# A minibinder for a HigA family antidote protein

The target is an addiction module antidote protein of the HigA family, from Oxalobacteraceae; the sequence may represent one domain of it.

Target sequence: MRRMFNQPHPGSVLRAYFEGRSIAALARHIGMSRVTLQRIVNGAAGISPDMAYRLAAAFGTSPELWAGMQLQYDLHEAGKLERPVIERITA

Starting binder, 64 residues: MTRGELYSIAFWLQRLNNSEEKVEVEGRDVSEMTEEEIVEALEELYENDRETFEKLVKEVKKFI

The predicted pose of the binder on its target:
Amino acid sequence: MRRMFNQPHPGSVLRAYFEGRSIAALARHIGMSRVTLQRIVNGAAGISPDMAYRLAAAFGTSPELWAGMQLQYDLHEAGKLERPVIERITA
Amino acid sequence: MTRGELYSIAFWLQRLNNSEEKVEVEGRDVSEMTEEEIVEALEELYENDRETFEKLVKEVKKFI
């Protein structure tokens, strides 16, 4: 039986890191397009490895925090899709 | 604890639960909680039951 919840997009975590700072101010600080940052916060775009390094520098985290959250979100969303049966390759 | 840090912990607790490891916060399955509810529960644990809070953080510290 499938579980009845979704993994949140890492954009919600990023939004919590703003702590009242504007998207425009953060975008200027890290040298990122404001539109791109807004899309990430809204869950419409993913966090690239380059952005993971920029966010890590800005917030004093590891880049693995951001890239890892994005990976887990992507795997969770991909896991919802139907696929044909794929036989395990054995040694 | 900053709000960002709490949300990071909540994200990874939900990820652990999605990997078929049952994760509970204050007796509730995290799959039945919103992100905000998990953060609020973590905040309460941080203030009122630091030992339980630290056990939950330990589960996800390697991802942060």

The site combines the target's N-terminal loop, R2 to H9, with helical surfaces from P10 to Y17 and L65 to H76. The starting binder lays its first helix across this site, with further contacts from its second helix and loops. All structures and binding outcomes here are computed, not measured. Each trial mutates the best design so far, called the baseline.

## The first helix and the C-terminus

Trial 1 changes N to D at position 18 and I to L at position 64. The pair is predicted to be neutral for binding, and the baseline stays. Binder D18 still rests against target F5 but loses the hydrogen bond to target Q7, while binder L64 loses contact with target L65. A new salt bridge between binder D29 and target R2 may offset these losses.

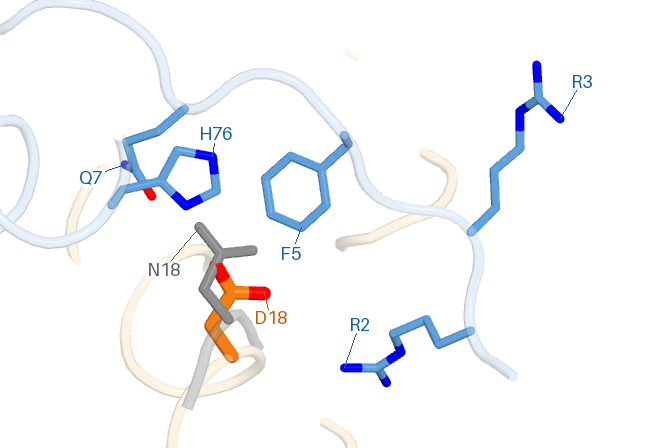
N to D at position 18, with the old side chain gray, the new one orange, and target residues including F5, Q7 and H76 blue. Throughout, dashed lines are the polar contacts of just the one model drawn; the discussion ignores those that don't recur across predictions.

Trial 2 changes F to M at position 11. Were the binder to take this on, the expected result would be a loss of binding, so it is set aside. Binder F11 sits among target Q7, P8, P10, V13, M69 and Q72, where the loop meets the helices. The variant cannot be placed reliably, but a flexible methionine plausibly fills this pocket less well than a flat ring.

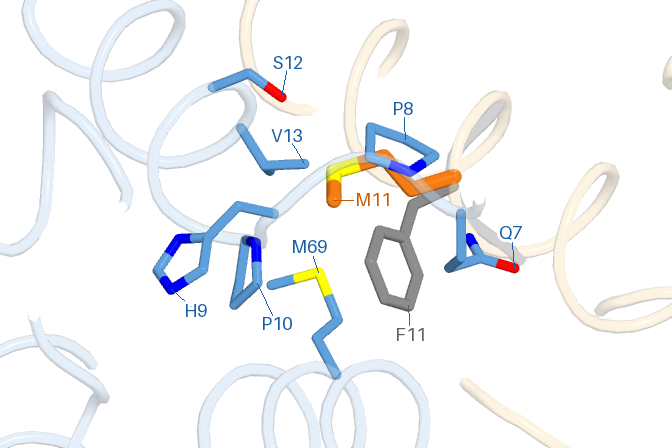
F to M at position 11, laid onto the earlier design's pose near target P8, P10, V13 and M69.

Trial 3 changes F to W at position 11. For this variant, predicted binding strength grows greatly, and it becomes the baseline. Binder W11 retains most of the phenylalanine's packing and adds a hydrogen bond to the backbone of target P8. The larger ring and its NH donor probably explain the gain, which comes even though binder N18 loses its bond to target Q7.

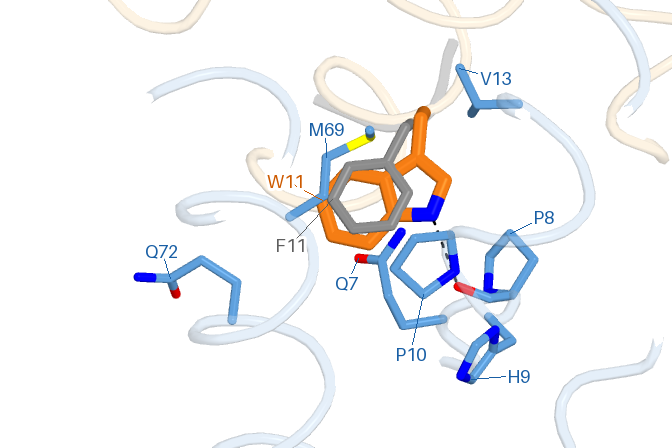
F to W at position 11, among target Q7, P8, P10, V13, M69 and Q72.

Trial 4 changes W to Y at position 12. The variant shows essentially unchanged predicted binding and is not kept. Binder W12 lies against target G68, M69 and Q72; tyrosine keeps the M69 contact and hydrogen-bonds to the target backbone at L65 and M69. Polar contacts seem to compensate for lost packing, although contacts also shift elsewhere.

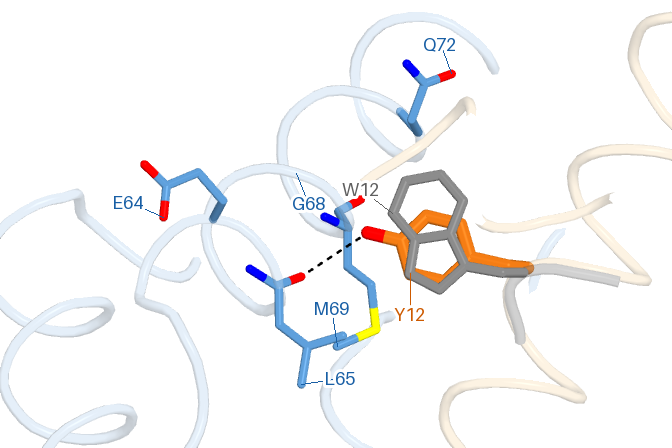
W to Y at position 12, beside target L65, G68, M69 and Q72.

## The rim of the interface

Trial 5 changes N to M at position 17. The mutation hurts modelled binding and is dropped. Binder N17 has no stable partner, whereas methionine reaches target F5, and binder N18 regains its bond to target Q7. These added contacts do not explain the loss.

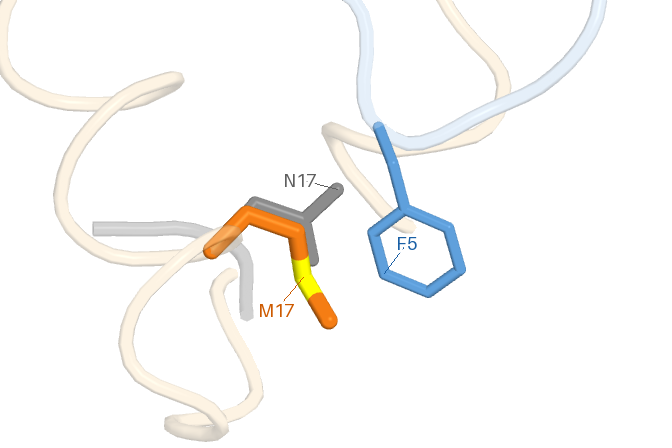
N to M at position 17, beside target F5.

Trial 6 changes E to L at position 5 and E to T at position 35. Adopting both would leave predicted binding about the same, so the baseline stands. Binder position 5 only grazes target Y17 with either residue. Binder T35 gives up the glutamate's hydrogen bond to target S12 and most of its contact with P8, perhaps balanced by the return of the bond from binder N18 to target Q7.

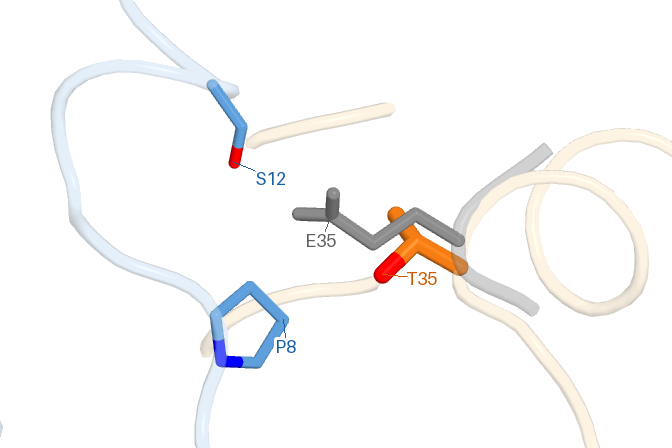
E to T at position 35, near target P8 and S12.

Trial 7 changes N to A at position 17 and I to L at position 64. Computed binding strength grows, and both mutations enter the baseline. Binder A17 brushes target F5, and binder N18 recovers its bond to target Q7. Binder L64 keeps the backbone hydrogen bond to target S62 but no longer packs against L65. Neither mutation is tested alone, so the credit cannot be divided.

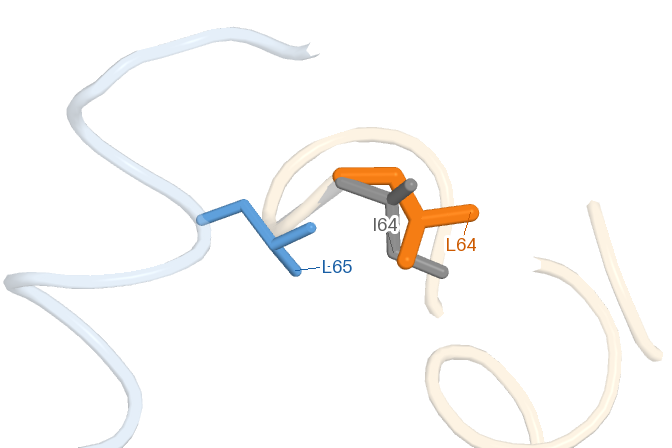
I to L at position 64, near target L65.

Trial 8 changes A to G at position 17 and E to G at position 20. The variant shows better predicted binding and becomes the baseline. Neither glycine holds a lasting contact with the target, and the light touch on target F5 disappears, so contacts offer no explanation. Glycine may let the end of the binder's first helix and the following loop settle differently.

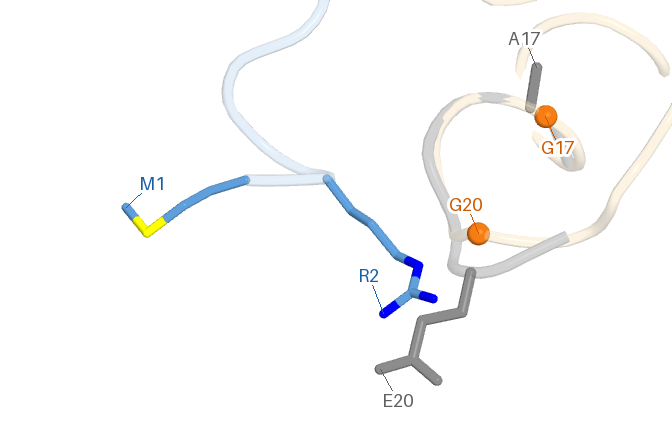
A to G at position 17 and E to G at position 20, with target M1 and R2.

## The binding face of the first helix

Trial 9 changes W to D at position 11. The mutation severely hurts predicted binding and is rejected. In the baseline, binder W11 packs against target Q7, P10, V13, M69, Q72 and Y73; with aspartate, no dependable complex emerges. A short, charged side chain probably leaves this largely nonpolar pocket unfilled, and it cannot replace the ring's hydrogen bond donor.

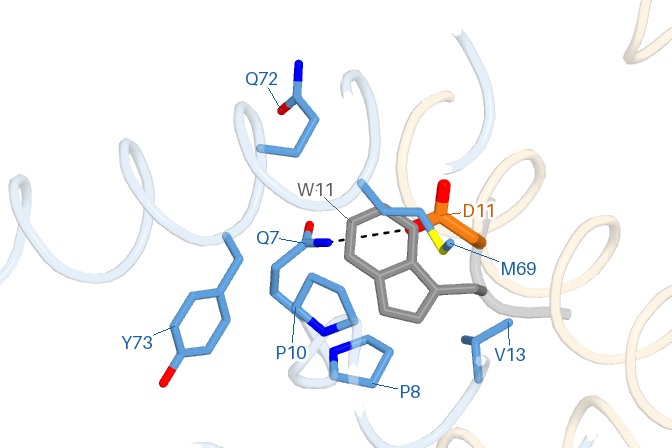
W to D at position 11, with target residues including P8, P10, V13, M69 and Y73.

Trial 10 changes Q to M at position 14. The expected result is an improvement in binding, and the mutation is carried forward. Both side chains lie against target P8, but nonpolar methionine may suit the proline ring better. Binder N18 also gains a hydrogen bond to the backbone of target F5 and packing against H76, so part of the benefit may be indirect.

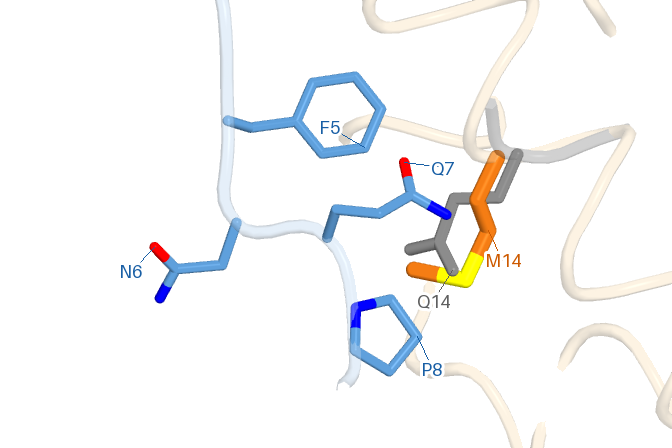
Q to M at position 14, along target F5, N6, Q7 and P8.

Trial 11 changes T to S at position 2 and R to F at position 15. Predicted binding strength persists, and the baseline is unchanged. Binder position 2 only skims the target either way. Binder F15 loses the arginine's hydrogen bond to target Q72 but preserves the packing there and the backbone bond to target Q7, suggesting that the side-chain bond is dispensable.

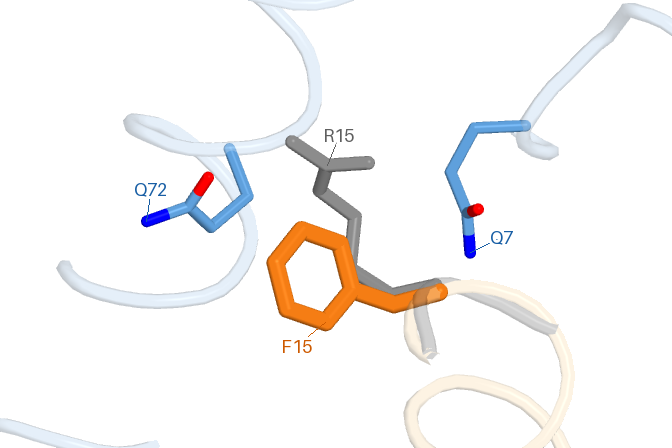
R to F at position 15, beside target Q7 and Q72.

Trial 12 changes G to V at position 4 and N to I at position 18. The variant shows much poorer predicted binding, has no reliable placement, and is discarded. Binder G4 lies close to target V13, A16 and Y17, where valine could crowd the interface. Isoleucine cannot reproduce the side-chain hydrogen bonds from binder N18 to target F5 and Q7. Either mutation, or both, could be responsible.

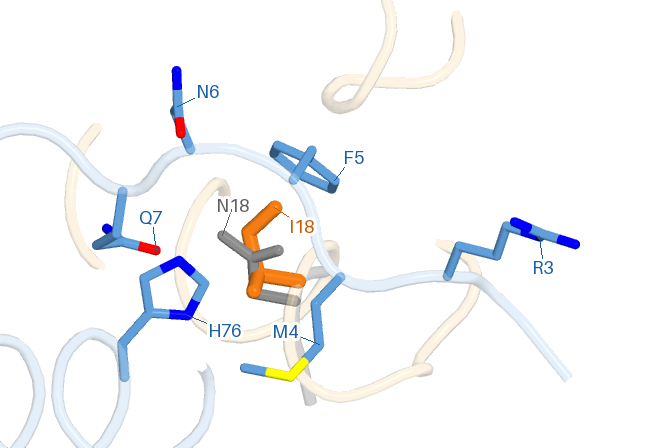
N to I at position 18, laid onto the earlier design's pose near target F5, Q7 and H76.

Trial 13 changes W to F at position 11 and R to F at position 15. The pair hurts computed binding and is not kept. Binder F11 loses the ring's hydrogen bond to target P8 and its packing against Q72 and Y73, while binder F15 loses the bond to target Q72. Position 11 is the likelier cause, since trial 3 isolates tryptophan's advantage and trial 11 tolerates F15.

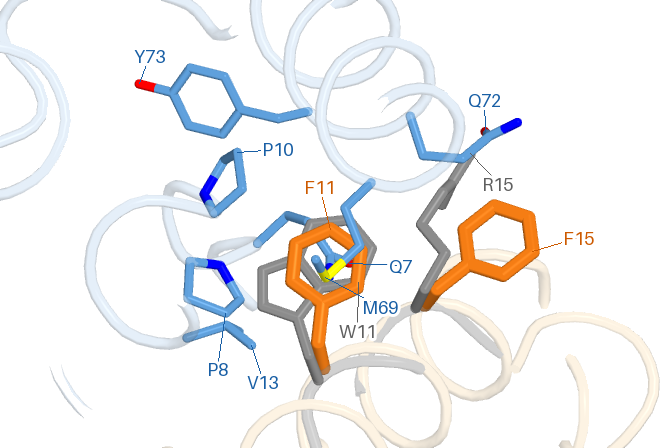
W to F at position 11 and R to F at position 15, with target residues including Q7, P8, Q72 and Y73.

## The second helix and the C-terminus

Trial 14 changes E to K at position 35 and L to S at position 64. Were the binder to take on both, the predicted loss of binding would be large, so neither is kept. Binder K35 still hydrogen-bonds to target S12 but leaves P8, and binder S64 loses the backbone bond to target S62. Binder Y7 and S8 also lose packing against target V13 and L65, respectively, suggesting a wider loosening that cannot be assigned to one mutation.

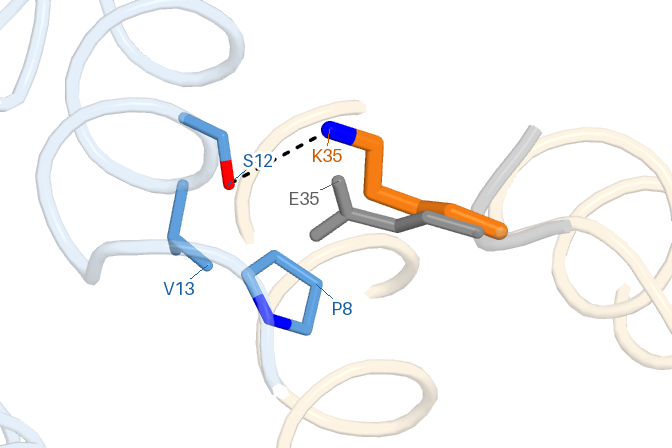
E to K at position 35, near target P8, S12 and V13.

Trial 15 changes E to L at position 35. Modelled binding strength holds steady, and the baseline keeps glutamate. Leucine maintains packing against target P8 without the hydrogen bond to S12, while some first-helix contacts rearrange. As in trial 6, that bond appears optional.

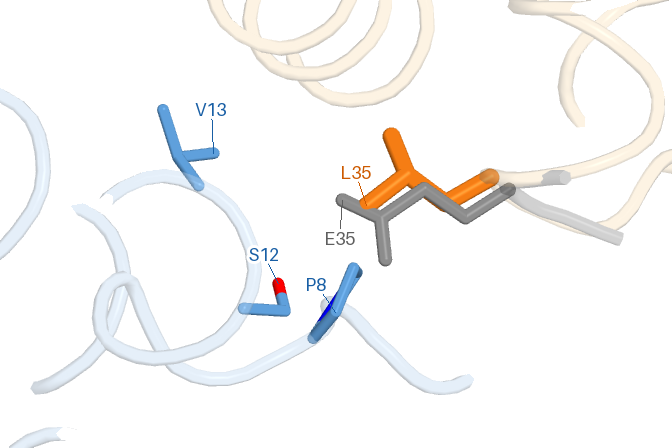
E to L at position 35, near target P8, S12 and V13.

## Along the first helix

Trial 16 changes M to I at position 14 and N to M at position 18. The variant shows poorer predicted binding and is dropped. Binder I14 touches target F5 as well as P8, and binder M18 spreads over target F5, N6, Q7 and H76 without the asparagine's hydrogen bonds. Broader packing may not repay those bonds, though isoleucine's lower helix propensity could also contribute.

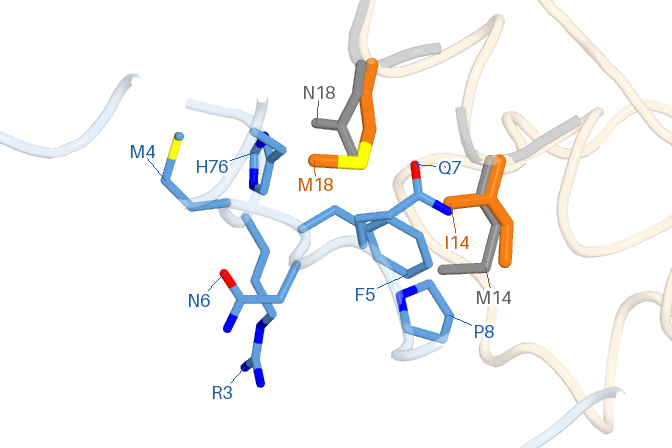
M to I at position 14 and N to M at position 18, with target residues including F5, Q7, P8 and H76.

Trial 17 changes S to A at position 8. The mutation is neutral for predicted binding and is not adopted. Either side chain rests against target L65, so the hydroxyl seems to add little. Binder N18 moves its hydrogen bond from the backbone of target F5 to that of N6, and binder N18 and S31 both stop packing against target F5.

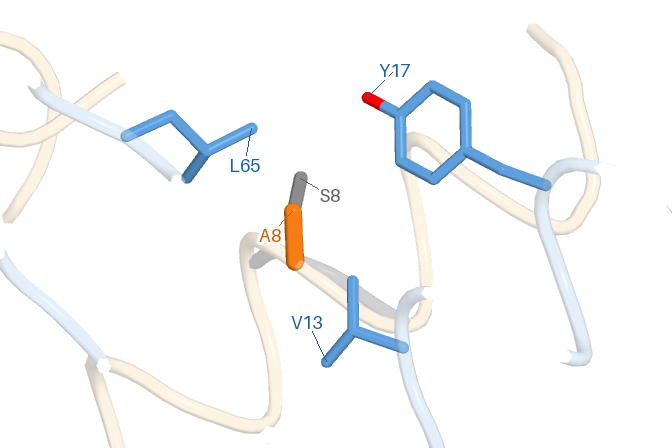
S to A at position 8, near target V13, Y17 and L65.

## The whole interface

The best design is the baseline set in trial 10, predicted to bind far better than the start. It carries W11, M14, G17, G20 and L64.

Final binder: MTRGELYSIAWWLMRLGNSGEKVEVEGRDVSEMTEEEIVEALEELYENDRETFEKLVKEVKKFL

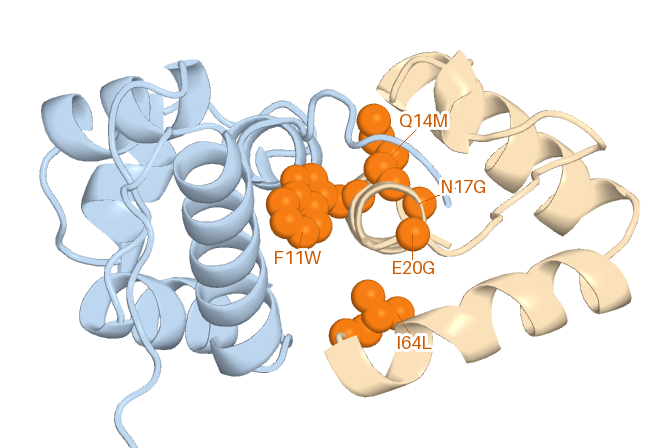
The final complex, with the target pale blue, the binder pale orange, and side chains that differ from the start as orange spheres.

Above all, the predictions favor tryptophan at binder position 11, filling the pocket around target P10, V13 and M69 and hydrogen-bonding to the backbone of P8. They also favor methionine over glutamine at binder position 14, against target P8. Aromatic binder residues Y7 and W12 cover the neighboring target helices, with tyrosine tolerated at 12. Binder position 18 appears to suit a small polar side chain facing the target loop, while small residues at 17, glycine at 20 and leucine at 64 accompany gains; all of these readings rest on paired mutations. Binder positions 8, 15 and 35 allow some substitution.

The predictions argue against methionine or aspartate at binder position 11 and methionine at 17. They also disfavor the binder combinations V4 with I18, I14 with M18, and K35 with S64.